# Shaping an antibody around the tail of a MoaD/ThiS family protein

An isoleucine ends the chain of this MoaD/ThiS family protein from Thermoprotei, a branched hydrophobic side chain at the tip of a glycine-rich tail. The binder is an antibody Fv modelled around that tail and the neighbouring strands and loops. Every structure here is computed, and every outcome is a prediction drawn from the modelled interface, not a measurement.

Target sequence: MLSSTARRKSLIEILVLPDRVKHKINTDKIKVKELVERIKGDLESLAILVNGKLVEDPDSTIEKRDKVVVIRQATGGI

Starting design: VH: EVQLQESGPSLVKPSQTLSLTCSVTGDSGEFVYDNWIRKFPGNKLEYMGYINYRGRIYYNPSLESRISITRDTSKNQYYLQLNSVTTEDTATYFCARGSIIDGTKYWGQGTTLTVSS VL: QAVVTQESALTTSPGETVTLTCRSSTGAVTTGNFANWVQEKPDHLFTGLIGGLLGRAPGVPARFSGSLIGDKAALTITGAQTEDEAIYFCALNLDHDMVFGGGTKLTVL

Numbering is sequential along each chain, and antibody residues are marked VH or VL. At the start, target Ile78 sits among VH Asn35, Lys105 and Trp107 and VL Asn36, Met98 and Phe100. Away from the tail, VH Arg54 forms a salt bridge with target Glu56.

## Step 1

With VL p.Asn36Arg in CDR-L1, predicted affinity stays about the same. Like asparagine, arginine rests against target Ile78 and hydrogen-bonds to its backbone. New contacts elsewhere, with target Pro18, Asp19 and Gln73, bring no net gain, so the starting design is kept.

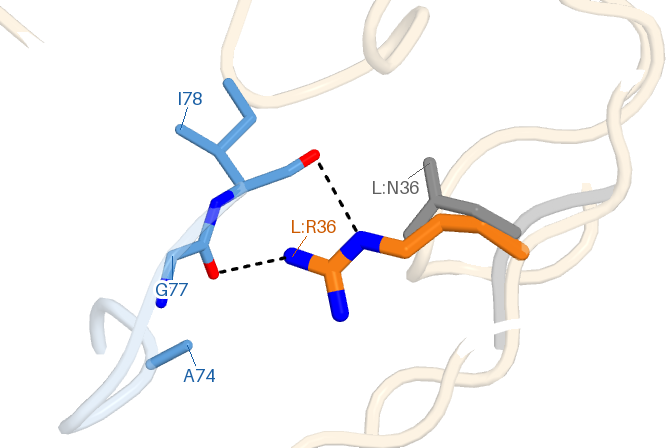
VL p.Asn36Arg, with the old binder laid onto the new pose, shows the old side chain in gray, the new in orange and target Ala74, Gly77 and Ile78 in blue. Here and below, any dashes link polar atoms that lie close in one sampled model; the description keeps to bonds found in a majority of the models.

## Step 2

VH p.Ser99Asp / VL p.Met98Pro, in CDR-H3 and CDR-L3, is predicted to be damaging. Beforehand, VH Ser99 has no stable contact and VL Met98 lies against target Ile78. The edited antibody cannot be placed reliably, so contacts cannot explain the result. Neither edit is kept.

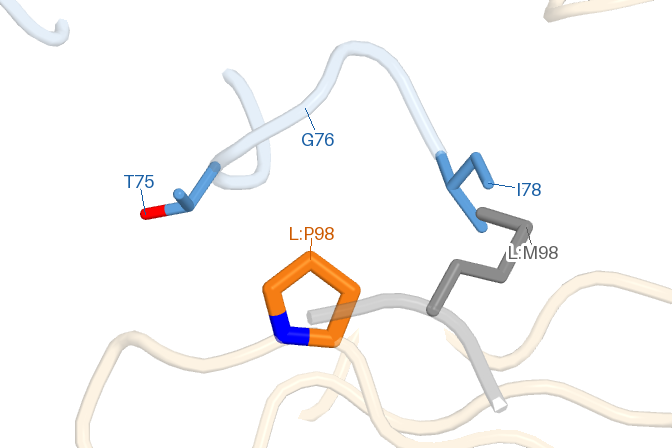
VL p.Met98Pro is shown with target Thr75, Gly76 and Ile78.

## Step 3

After VH p.Phe31Leu / VL p.Gly32Arg, in CDR-H1 and CDR-L1, predicted affinity rises. VH Leu31 keeps the phenylalanine's contact with target Leu54 but not with Leu49. Where glycine had no lasting contact, VL Arg32 forms a salt bridge with target Asp19, though it also lies against the like-charged target Arg72. VH Tyr33 gains a hydrogen bond to target Gln73.

The new charge pair is a plausible cause, but the edits are not tested separately. Both enter the best design so far.

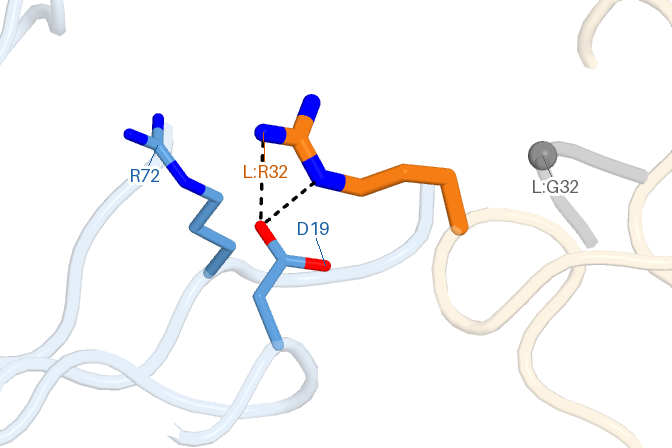
VL p.Gly32Arg is shown with target Asp19 and Arg72.

## Step 4

VH p.Gly103Gln, in CDR-H3, increases predicted affinity. Glycine only grazes target Ile78, whereas glutamine hydrogen-bonds to the backbone of target Arg72. A long, neutral amide can reach that backbone without adding positive charge near the arginine. This apparently outweighs some lost packing at target Pro18, Asp19 and Ile78, and the edit is carried forward.

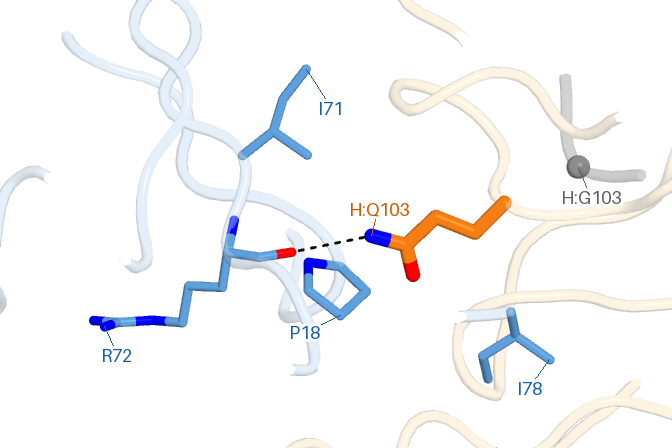
VH p.Gly103Gln is shown with target Pro18, Ile71, Arg72 and Ile78.

## Step 5

With VH p.Lys105Val / VL p.Asn93Ser, in CDR-H3 and CDR-L3, predicted affinity falls. VH Val105 fits against target Ile78, which the lysine by now only brushes. The shorter VL Ser93, however, loosens the asparagine's contact with target Ala74, and VH Tyr58 leaves target Gly76. These losses along the tail may outweigh the gain at its tip. The pair is set aside.

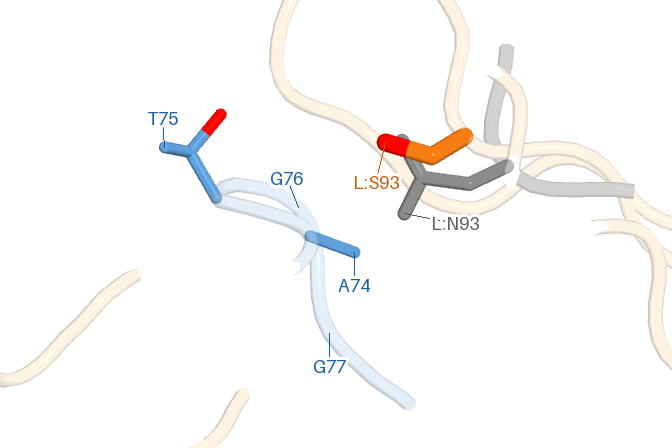
VL p.Asn93Ser is shown with target Ala74, Thr75, Gly76 and Gly77.

## Step 6

VH p.Arg56Ser / VH p.Ile100Val / VL p.Met98Thr, in CDR-H2, CDR-H3 and CDR-L3, is predicted to be tolerated, with no clear gain. VH Ser56 gives up a faint contact with target Thr75. VH Val100 trades packing against target Ile71 for a hydrogen bond from its own backbone to target Gln73. VL Thr98 exchanges contact with target Ile78 for hydrogen bonds to the backbone of Gly76 and Gly77.

Meanwhile, VH Tyr53 loses its hold on target Gln73, so gains and losses may cancel. The best design so far is unchanged.

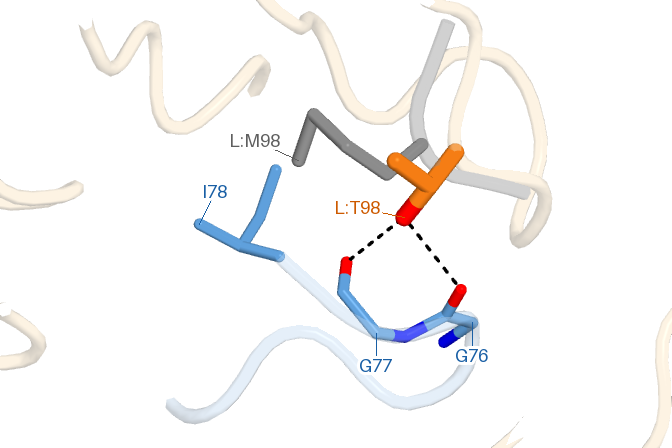
VL p.Met98Thr is shown with target Gly76, Gly77 and Ile78.

## Step 7

VH p.Ile100Val / VH p.Lys105Val / VL p.Met98Thr is predicted to be advantageous. VH Val100 again bonds through its backbone to target Gln73, and VL Thr98 to the backbone of target Gly76 and Gly77. Glycines leave their backbone accessible, which suits a small hydroxyl side chain. VH Val105 puts a compact hydrophobic group against target Ile78 in place of a charge, and VH Asn35 gains packing and a hydrogen bond there.

Compared with step 6, this design adds VH Val105 and retains VH Arg56. A better fit around target Ile78 is the likelier explanation, though it is not isolated. All three edits are kept.

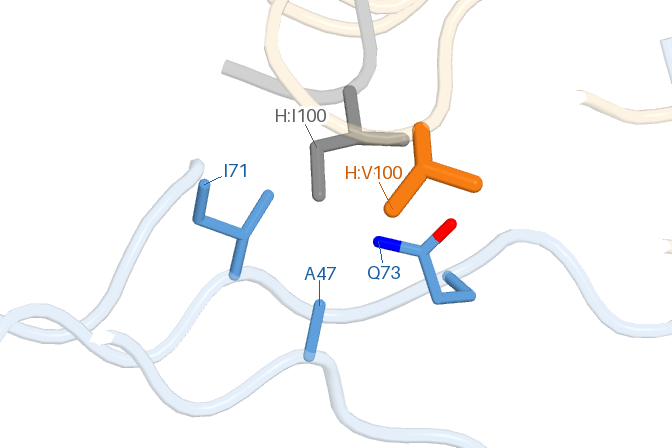
VH p.Ile100Val is shown with target Ala47, Ile71 and Gln73.

## Step 8

VL p.His96Ser, in CDR-L3, decreases predicted affinity. Serine preserves the hydrogen bond to target Thr75, so that contact does not explain the decline. The cost may lie in CDR-H3, where VH Val100 loses its bond to target Gln73 and VH Ile101 parts from target Ile71. Histidine stays.

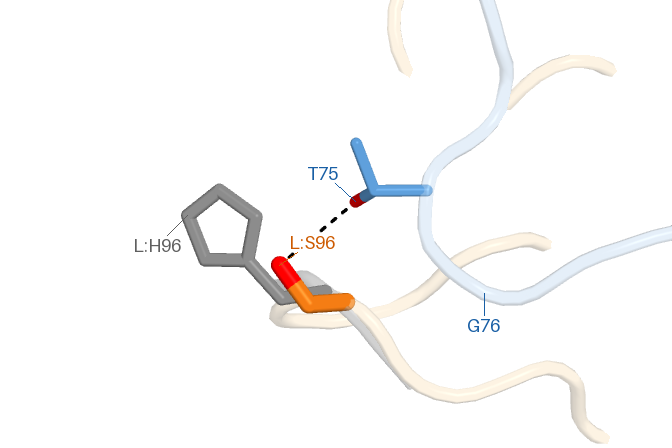
VL p.His96Ser is shown with target Thr75 and Gly76.

## Step 9

With VL p.Thr31Ala in CDR-L1, predicted affinity falls. Threonine leans on target Pro18 and hydrogen-bonds to Asp19, while alanine merely rests against Asp19. Removing the hydroxyl probably deprives that carboxylate of a useful partner, and the edit is dropped.

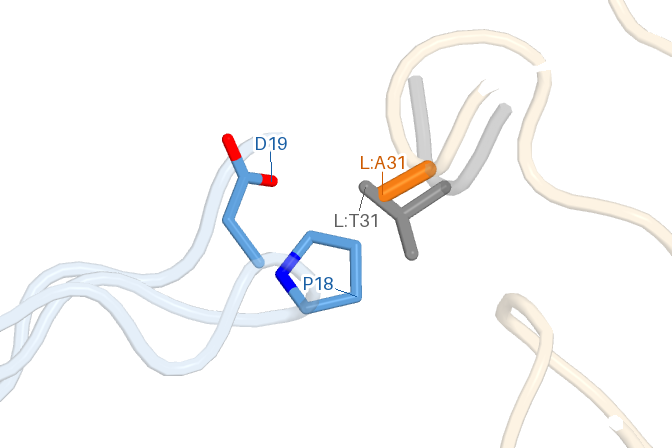
VL p.Thr31Ala is shown with target Pro18 and Asp19.

## Step 10

Combining VL p.Thr31Ala / VL p.His96Ser lowers predicted affinity relative to the best design so far. VL Ala31 now touches target Pro18 but still lacks the bond to Asp19. VL Ser96 keeps its bond to target Thr75, while VH Ile101 again loses target Ile71. Neither edit rescues the other, and neither is kept.

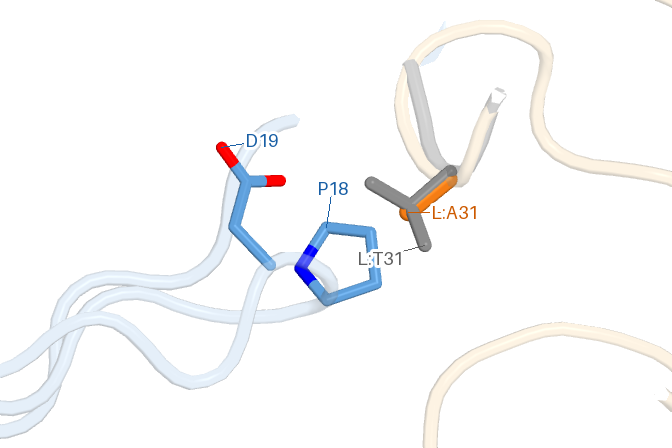
VL p.Thr31Ala is shown in the paired variant with target Pro18 and Asp19.

## Step 11

After VL p.Phe34His / VL p.Asn93Ser, in CDR-L1 and CDR-L3, predicted affinity falls sharply. VL His34 covers the same target residues as phenylalanine: Pro18, Arg72, Gln73 and Ala74. VL Ser93 swaps contact with target Ala74 for a hydrogen bond to the Gly76 backbone, and VH contacts with target Leu43, Leu49 and Gln73 are lost. A more polar ring may suit this patch poorly, although the pair cannot establish that. Both are discarded.

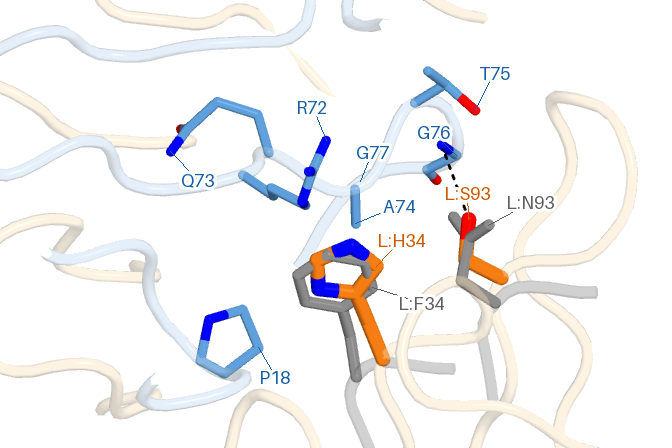
VL p.Phe34His / VL p.Asn93Ser is shown with target Pro18 and Arg72 through Gly77.

## Step 12

VL p.Asn93Ser / VL p.His96Ser is predicted to be damaging. VL Ser96 retains the bond to target Thr75, but VL Ser93 only skims target Ala74 and Gly76. VH Val100 gains packing but loses its hydrogen bond, and VH Tyr47 leaves target Gly77. The smaller side chains may support the tail less well, and they are not adopted.

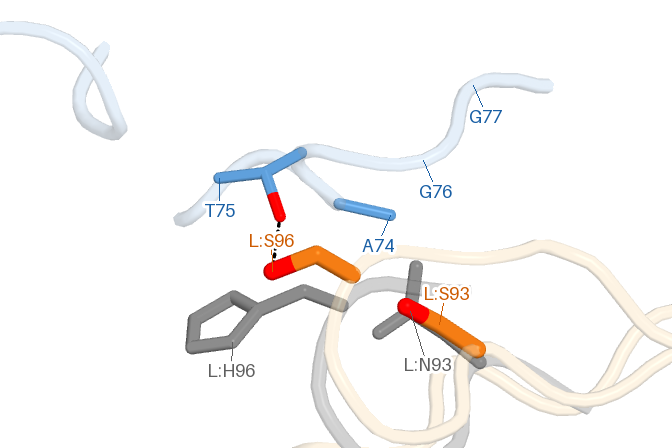
VL p.Asn93Ser / VL p.His96Ser is shown with target Ala74 through Gly77.

## Step 13

On its own, VL p.Phe34His produces a large decrease in predicted affinity. Histidine gains hydrogen bonds to the backbone of target Arg72 and Gln73, but no longer packs against Arg72, and VH Val100 loses its bond to target Gln73.

This edit alone could account for step 11. Since histidine fares badly with or without the added bonds, the patch seems to prefer a larger, nonpolar ring. Phenylalanine stays.

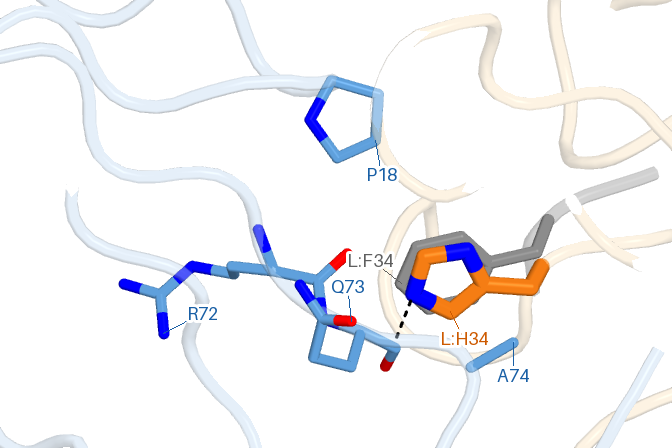
VL p.Phe34His is shown with target Pro18, Arg72, Gln73 and Ala74.

## Step 14

With VH p.Asn35Met / VL p.Arg32Phe / VL p.Asp97Asn, in CDR-H1, CDR-L1 and CDR-L3, predicted affinity falls steeply. VH Met35 still touches target Ile78 but loses the hydrogen bond to its backbone. VL Phe32 remains against target Arg72 and forfeits the salt bridge with Asp19. VL residue 97 hardly meets the tail in either form. The lost polar interactions are likely causes, though their shares are unknown. None of the edits is kept.

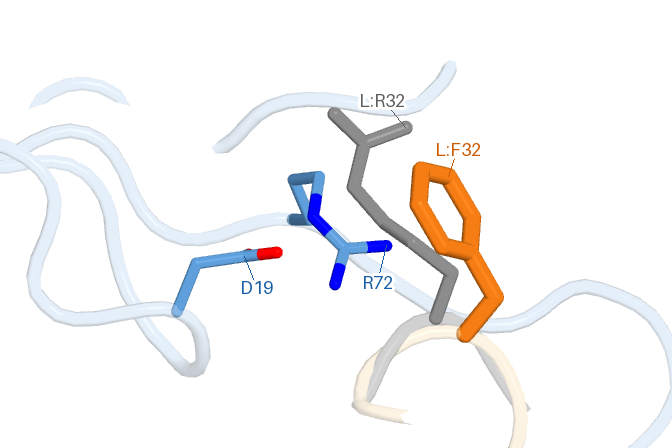
VL p.Arg32Phe is shown with target Asp19 and Arg72.

## Step 15

VL p.Thr31Ala / VL p.Asn93Ser is predicted to be severely damaging. VL Ala31 lacks the hydrogen bond to target Asp19, and VL Ser93 slackens the contact with target Ala74. VH Val100 and Gln103 also lose their bonds to target Gln73 and Arg72. The decline exceeds that for the alanine alone, suggesting that the serine adds a cost here. The pair is rejected.

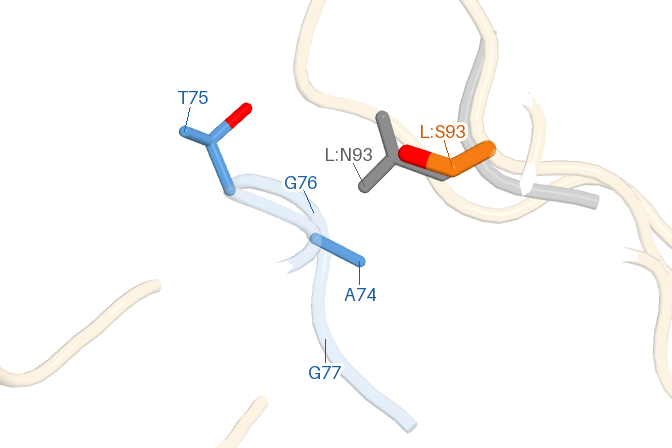
VL p.Asn93Ser is shown with target Ala74 through Gly77.

## Step 16

After VH p.Arg56Asn / VH p.Gly98Ile / VL p.Asn36Tyr, in CDR-H2, CDR-H3 and CDR-L1, predicted affinity decreases greatly. VH Asn56 only brushes target Glu44, and VH Ile98 engages target Ile78 no more than glycine does. VL Tyr36 adds a hydrogen bond to the backbone of target Ile78, but VH Asn35 loses its packing there and CDR-H3 loses contacts with target Ile71 and Gln73. The added bulk may distort the pocket, though no single edit can be blamed. All are dropped.

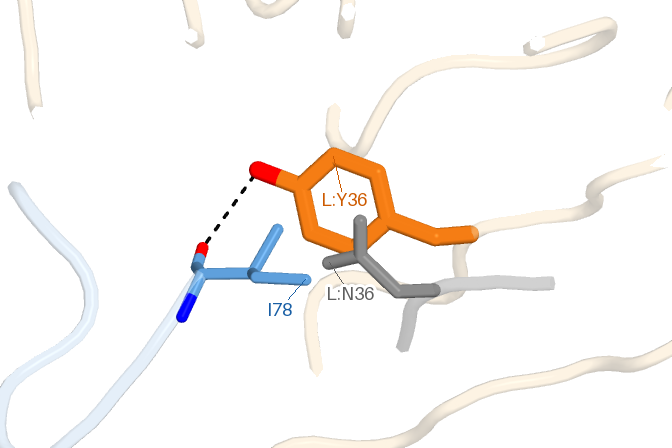
VL p.Asn36Tyr is shown with target Ile78.

## Step 17

With VL p.Phe34His / VL p.Leu53Met, predicted affinity falls far below that of the best design so far. VL His34 keeps the phenylalanine's neighbours. In CDR-L2, VL Leu53 sits against target Pro18 and Ile71, whereas the more flexible methionine only grazes target Leu17 and Pro18. Histidine alone already causes a large predicted loss, so the methionine's share is unclear. Neither is kept.

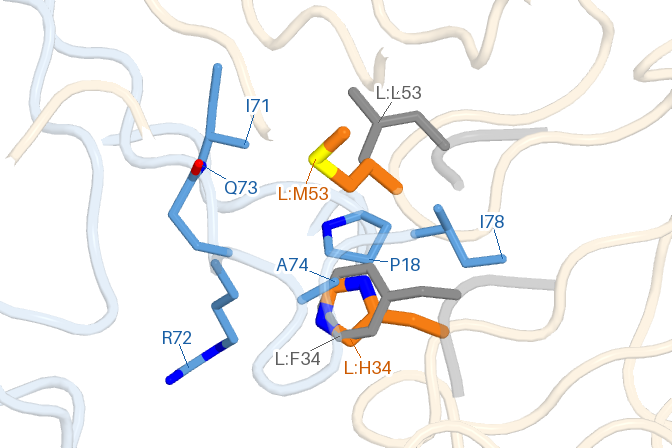
VL p.Phe34His / VL p.Leu53Met is shown with target Pro18, Ile71 through Ala74, and Ile78.

## What this target wants from a binder

The best design overall comes from step 7, with a confidently modelled interface and predicted affinity far above the start. It carries VH p.Phe31Leu / p.Ile100Val / p.Gly103Gln / p.Lys105Val and VL p.Gly32Arg / p.Met98Thr.

Final design: VH: EVQLQESGPSLVKPSQTLSLTCSVTGDSGELVYDNWIRKFPGNKLEYMGYINYRGRIYYNPSLESRISITRDTSKNQYYLQLNSVTTEDTATYFCARGSVIDQTVYWGQGTTLTVSS VL: QAVVTQESALTTSPGETVTLTCRSSTGAVTTRNFANWVQEKPDHLFTGLIGGLLGRAPGVPARFSGSLIGDKAALTITGAQTEDEAIYFCALNLDHDTVFGGGTKLTVL

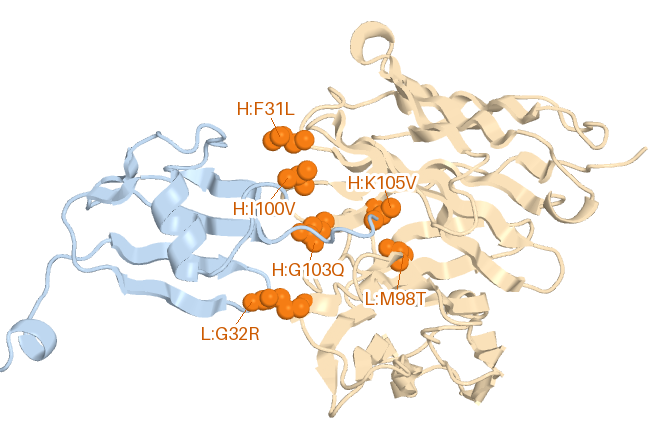
The whole final complex is shown with the target in pale blue, the binder in pale orange and side chains that differ from the start as orange spheres.

At target Ile78, the predictions favor compact hydrophobic packing alongside a polar partner for the backbone, as supplied by VH Val105 and Asn35. Along the stretch leading to it, they favor hydrogen bonds: VH Gln103 to the target Arg72 backbone, the VH Val100 backbone to target Gln73, and VL Thr98 to the tail's glycines. Of the retained edits, only VH Gln103 is shown to help on its own.

Around target Pro18 and Asp19, the favored side chains are the nonpolar ring of VL Phe34, the hydroxyl of VL Thr31 and the positive charge of VL Arg32. VH Arg54 still pairs with target Glu56, although no step tests it.

The predictions argue against histidine at VL 34, alanine at VL 31 and serine at VL 96. With less certainty, they also disfavor serine at VL 93 and several bulky additions at once around target Ile78. An extra hydrogen bond is no guarantee of higher predicted affinity, especially when existing contacts are lost to make it.